The binder covers a largely hydrophobic surface on its target, a phage protein, where helices and a connecting loop present leucine, isoleucine, methionine and proline side chains among charged neighbours.

The target sequence is MKPLTDIGEMRLSEAREDGKDYFFKPSFEAMAAVGAPEEIVSMFSTIHGADIQKIIDKVSQLPTSLPQNMLNALFQMPGEKLLTASMHVLRCCYKGHDDLTPLIGEWKGWSNCVVYRPGALPKEDIIVLAQHLMQHGVVGKAKIRKLQRHETNEYSTEFKAIDYIIAARNHFGMNRDDAADLTMTEFTLLLAAKYPDQKGFTKEEYDSVTDDFLAQQARRRAMAAQQH

The starting design, a helical minibinder of 91 residues, is MSEEEDYEVIEEVLRNYDDELLEKLKKILERWNREFEESGEELPDDERMFKISVMLFMALVAYVFGLIDEETFLYYYRLYAEVVEEVRRRQ

The two are predicted to dock like this:
């Protein structure tokens, strides 16, 4: 079964005989379930590895060889945070009503001893899928060609799904449920269809948008660290 | 402050790189360094190696999150390297 990736929908089928289908959609409703507006932005950053890249950048500047067990310990919590965030995004985007644990696994344990118990998907696939879903839910992947563009590329520290739901109702006459079920990619495509001269993103602009989003999060954390 | 309380802070930092916990970590590192300079040679080699390794790890975390500069980190790295070499020479 092919996933409907053009608008961010994703379908996963178990390889076994009559295996279960798992259906995901990174709708505005799903993004609102991820967390508060600022948490959605920080979750996007976490899933794309901003914390891990920061640690790599600092460590790579050192002229020394570090013990491997120290490096493993240094990356352990950021890695667990990345996986936990990715699993959360998959749960929020999942269209079924049953538990995802068979597919994505779970954190299991007692008190201060928590261990990841894998499901059918490898950790790497969980992370990549979560990245794909959030790209379609928060940024959008609609390719729209523009001849020239002179706007600044500033991004908010928060993502308010309700603003896009309201905009979809106003621009397209959708009821609330239909508007809440749009992905950002769908929303962008509908805008382009209604307003053909609407500005969109080239590939270069799209790549820059993601990088700027992550860079803005890094600056915000740096400013907070300096204020004590 | 007991050594057990120090390890509790170290473990909590590993679960959440929180600014308050990071400042506590830096203070623990500085205190352990003073104690290690004063009486570290009295420890058995396995305890010396463990203490200096934990100190290096605390310094690494403090450096990554901006609480100490590279020069300060390299002080702890050289201290670690000295202890490793001393223990190695003893067999």

Every structure described here, and every gain, loss or tie in binding, is a computational estimate rather than a measurement. Each step edits the parent sequence, meaning the best design so far.

Does L21A together with F36W help or hurt? It helps predicted binding, and both edits enter the parent sequence. Neither position, in the binder's second helix, touches the target steadily before or after, so the benefit is presumably indirect. Elsewhere, binder L14 gains contact with target M77 and binder R15 with target E80, while binder Y17 moves its hydrogen bond from the backbone of target L74 to D51.

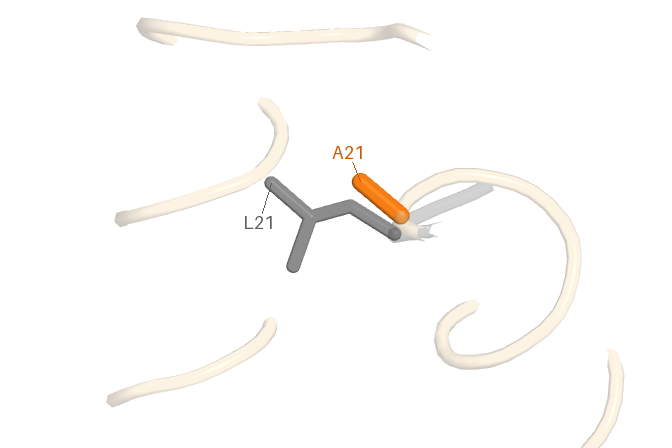
L21A is shown with the old side chain gray and the new one orange; target residues, blue in these close-ups, are too distant to appear here. Here and below, any dashes link polar atoms that lie close in one sampled model; only those that persist from model to model count as bonds in the text.

True or false: does the variant with A62L and F65W bind less tightly than the parent sequence? True, it is predicted to bind less tightly. In the third helix, binder position 65 trades target K54 for I55, while position 62 has no steady contact either way. Binder Y17 loses its packing against target D51 and M77, which may explain the decline, though neither edit can be blamed separately.

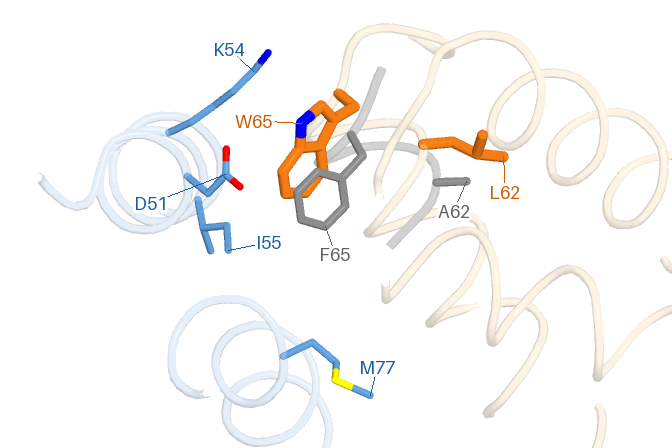
F65W and A62L are shown with target D51, K54, I55 and M77.

Would you expect L56A with Y80V to weaken or strengthen the binder's grip? The pair greatly weakens the predicted grip. Binder L56, in the third helix, rests against target M70, and Y80, in the fourth, against target P67. Both smaller replacements lose those contacts, suggesting that being hydrophobic is insufficient without the reach.

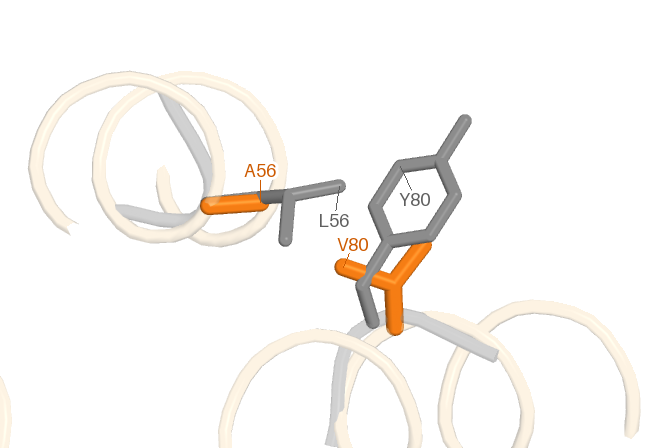
L56A and Y80V are shown, with no target residue near enough to draw.

Do L56E and F65Y improve complementarity at the interface? No, predicted binding worsens sharply, and the binder cannot be placed reliably on the target. There are no new contacts to interpret, but glutamate plausibly pays a penalty for bringing charge to where leucine meets target M70. The effect of adding a hydroxyl to the ring beside target K54 remains unknown.

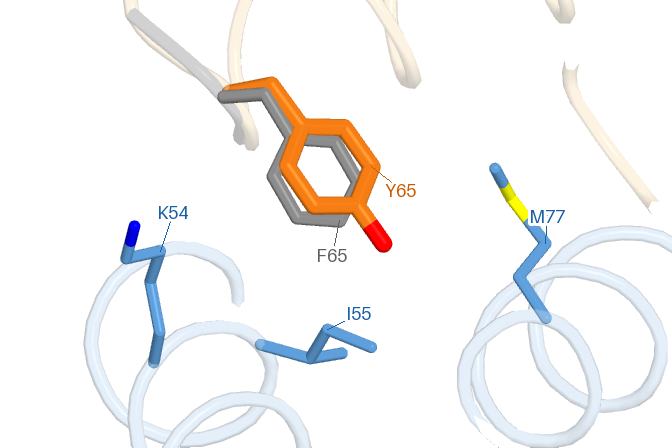
F65Y is overlaid on the parent pose with target K54, I55 and M77.

How would you classify binding after L56M and F73Y: increased, decreased or unchanged? Decreased, in the prediction. The methionine keeps target M70 and adds L66. In the fourth helix, the tyrosine keeps target L62, gives up L66, reaches P63 and hydrogen bonds to T64. However, binder Y63 loses both its packing and its backbone hydrogen bond with target K58, a cost that may outweigh the additions.

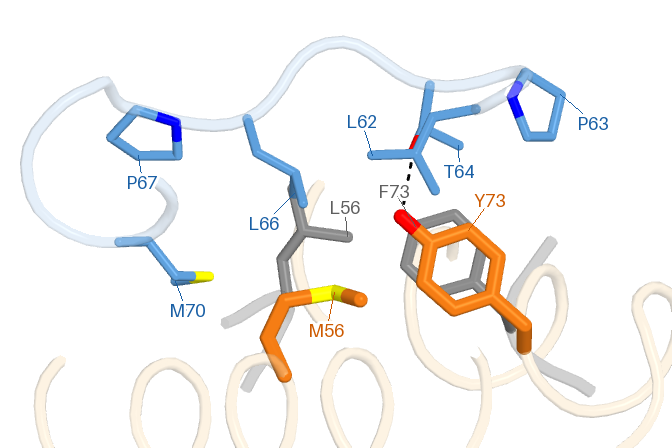
F73Y and L56M are shown with target L62, P63, T64, L66, P67 and M70.

Does pairing V13I with Y17L help or hurt? It hurts predicted binding. From a binder loop, Y17 hydrogen bonds to target D51 and lies against M77, P78 and K81. Leucine, with neither hydroxyl nor ring, holds none of these, which is the likely cost. In the first helix, binder V13 only grazes target M77, and isoleucine finds no lasting partner.

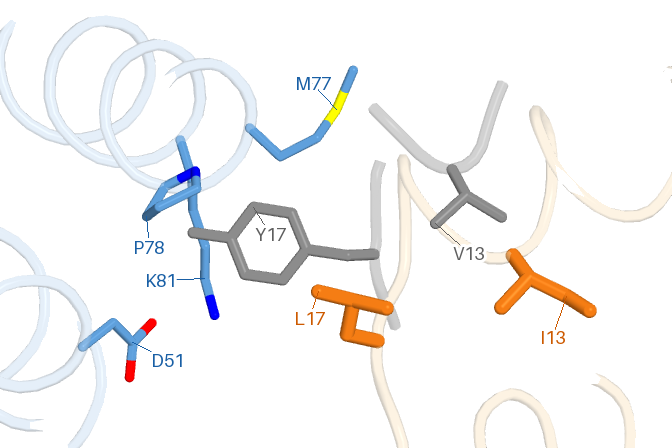
Y17L and V13I are shown with target D51, M77, P78 and K81.

Is it true or false that L56E with F57R binds less tightly than the parent sequence? True, the computed binding is far weaker. Binder L56 and F57 together cover target M70, A73 and L74. After the edits, glutamate has no stable contact, arginine retains only A73, and the binder shifts. This nonpolar patch seems to offer charged groups little compensation for leaving water.

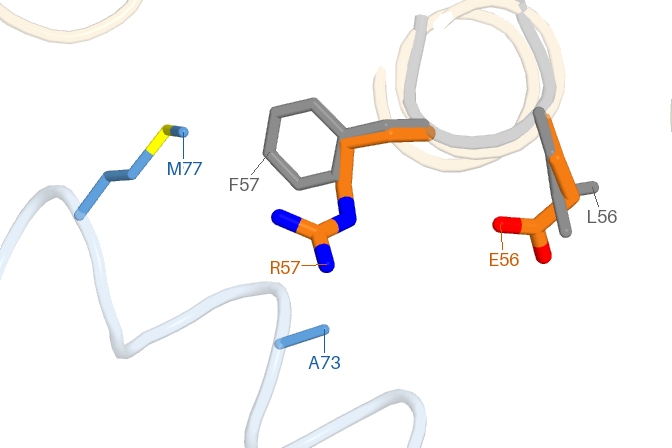
F57R and L56E are shown with target A73 and M77.

Can you tell whether A62L with E70I weakens or strengthens the grip? It weakens the modelled grip. Binder position 70, in the fourth helix, touches target L62 as either residue, and binder position 62 still has no steady partner. These local contacts do not explain the result, although farther away binder Y17 loses target D51 and binder R15 loses target E80.

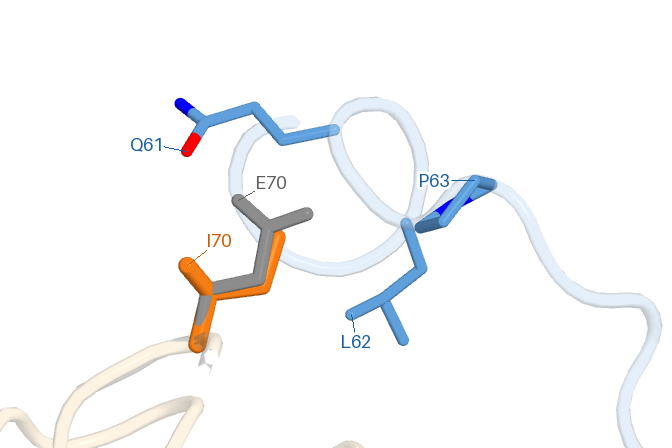
E70I is shown with target Q61, L62 and P63.

Do V64Q and Y77E make the surfaces more complementary? No, predicted binding is much worse, and no dependable bound arrangement emerges. In the parent sequence, V64 in the third helix nestles against target I55 and L74, while Y77 in the fourth meets target L66. Polar replacements probably suit these greasy partners poorly, but their separate effects are unresolved.

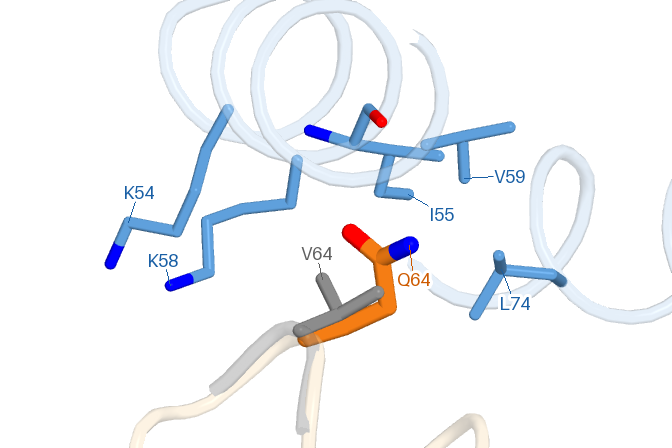
V64Q is overlaid on the parent pose with target K54, I55, K58, V59 and L74.

Is binding increased, decreased or unchanged by R15N with Y17I? It is predicted to be greatly decreased. In the first helix, short, neutral asparagine loses the contact that arginine makes with acidic target E80. Isoleucine keeps only target M77 of the tyrosine's partners, and its side chain cannot hydrogen bond to D51. Binder L14 and V61 also lose target M77, suggesting that this whole region loosens.

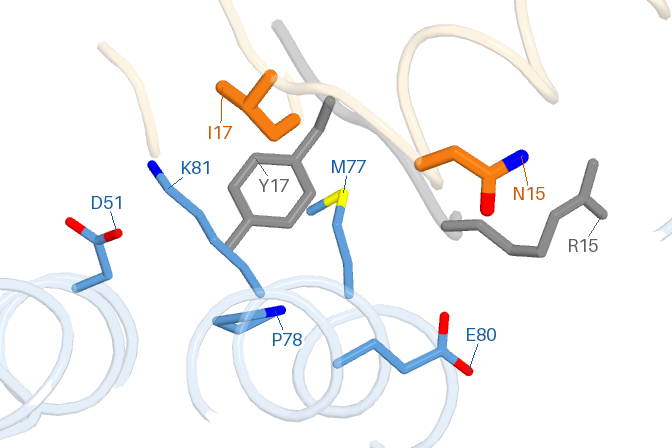
Y17I and R15N are shown with target D51, M77, P78, E80 and K81.

Does R15V with L60R help or hurt? It hurts predicted binding badly, leaving the binder's placement uncertain. Binder L60, in the third helix, normally sits against target L66 and L74, where arginine would probably have to bury its charge. Valine meanwhile removes a positive side chain from beside target E80, so both edits could contribute.

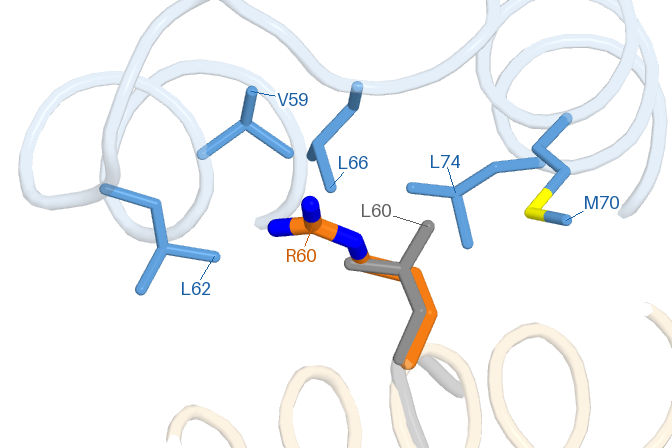
L60R is overlaid on the parent pose with target V59, L62, L66, M70 and L74.

True or false: do Y17V and F57H give looser binding than the parent sequence? True, predicted binding is looser. The binder shifts, with the valine's backbone hydrogen bonding to target K54 and the histidine to the backbone of target A73. These bonds apparently fail to replace the broad packing of the original rings and the tyrosine's link to target D51.

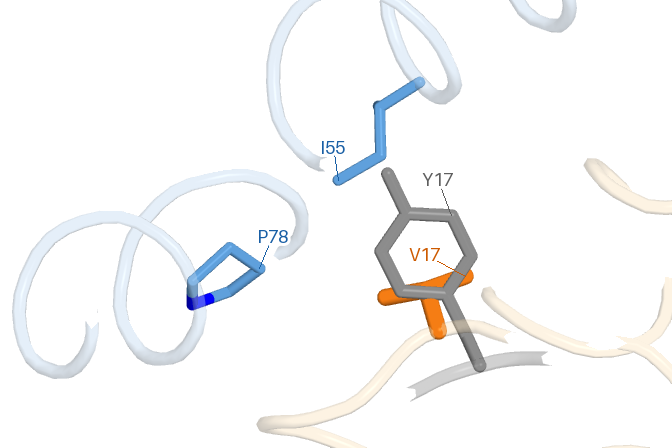
Y17V is shown with target I55 and P78.

Does W36Y with F57L improve the fit? No, predicted binding is about unchanged, and the parent sequence stays. Binder position 36 remains without steady contact. Leucine at 57 keeps target M70 but lets go of A73 and L74, while binder V64 picks up target K58. A smaller hydrophobic residue thus seems tolerable at 57, at least in this pairing.

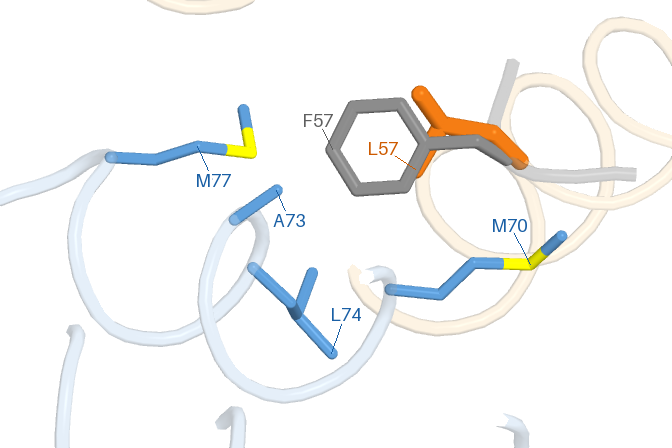
F57L is shown with target M70, A73, L74 and M77.

Would you say Y17R with L74M weakens or strengthens the grip? It is predicted to weaken it. Arginine forms a salt bridge with target D51, but approaches the like charge of target K54 and gives up the tyrosine's packing. In the binder's fourth helix, methionine keeps target P63 and adds T64. The lost packing and nearby repulsion may outweigh these gains.

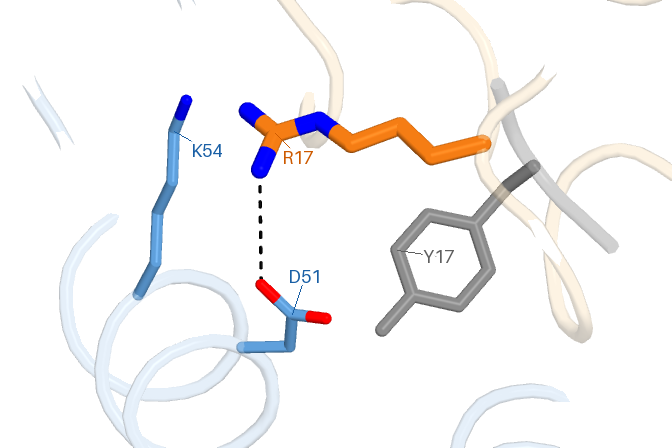
Y17R is shown with target D51 and K54.

Should binding with E12H and F65W be classed as increased, decreased or unchanged? Increased, by prediction, and both edits join the parent sequence. Binder position 12, in the first helix, has no steady contact before or after. The larger ring at 65 leaves target K54 for hydrophobic I55, L74 and M77, a plausible source of the gain. Still, no step isolates F65W, and alongside A62L it reaches only I55 in a variant that fares worse.

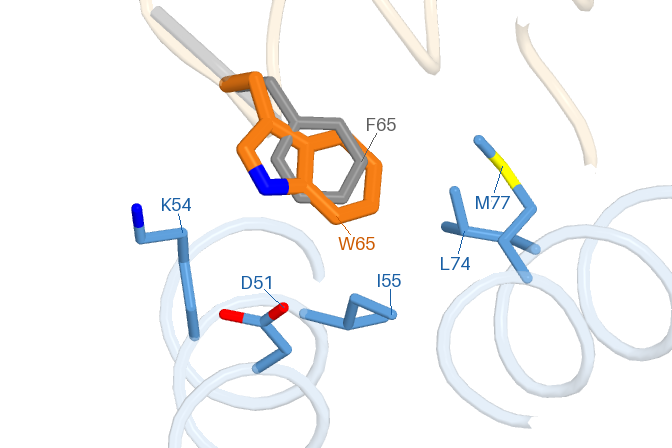
F65W is shown with target D51, K54, I55, L74 and M77.

Does Y17E with L60I help or hurt? It hurts predicted binding severely. Isoleucine preserves contact with target L66 and L74 and adds M70. Glutamate loses the tyrosine's interactions and sets a negative charge near target D51, making it the likelier cause. Binder R15 also loses its hold on target E80 and the backbone of V114.

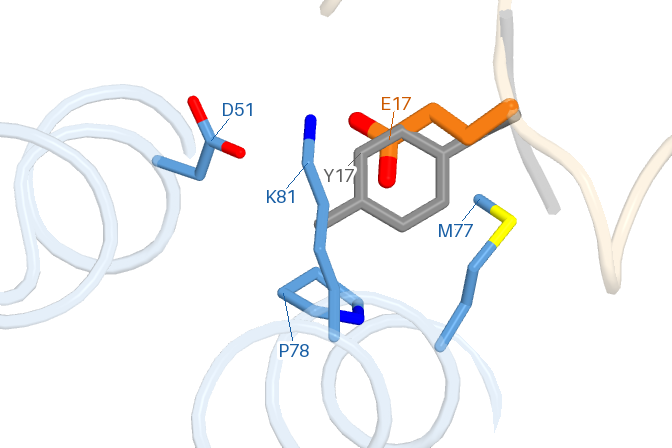
Y17E is shown with target D51, M77, P78 and K81.

The best design overall carries E12H, L21A, F36W and F65W. It is predicted to bind far better than the starting design, and its interface is modelled with confidence.

Its sequence is MSEEEDYEVIEHVLRNYDDEALEKLKKILERWNREWEESGEELPDDERMFKISVMLFMALVAYVWGLIDEETFLYYYRLYAEVVEEVRRRQ

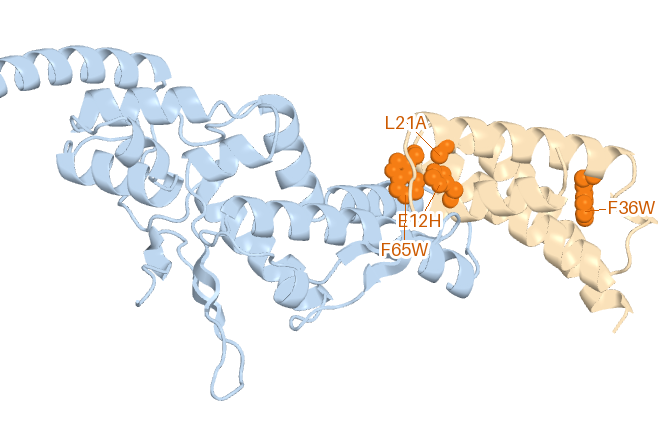
The whole complex is shown with the target pale blue, the binder pale orange and the side chains that differ from the start as orange spheres.

The predictions favor a hydrophobic face on the binder's third helix: L56, F57, L60, V61, V64 and W65 covering target I55, L66, M70, L74 and M77, with leucine apparently acceptable at 57. Beside it, binder Y63 hydrogen bonds to the backbone of target K58, and the rings of binder F73, Y77 and Y80 line the target loop from L62 to P67. Among the charged residues, they favor binder R15 paired with target E80, and tyrosine at 17, which both packs and hydrogen bonds to target D51. Because the edits come in pairs, the warnings are inferences: avoid charged or polar residues on the hydrophobic face, shrinking 56 and 80 together, leucine at binder position 62, and replacing Y17.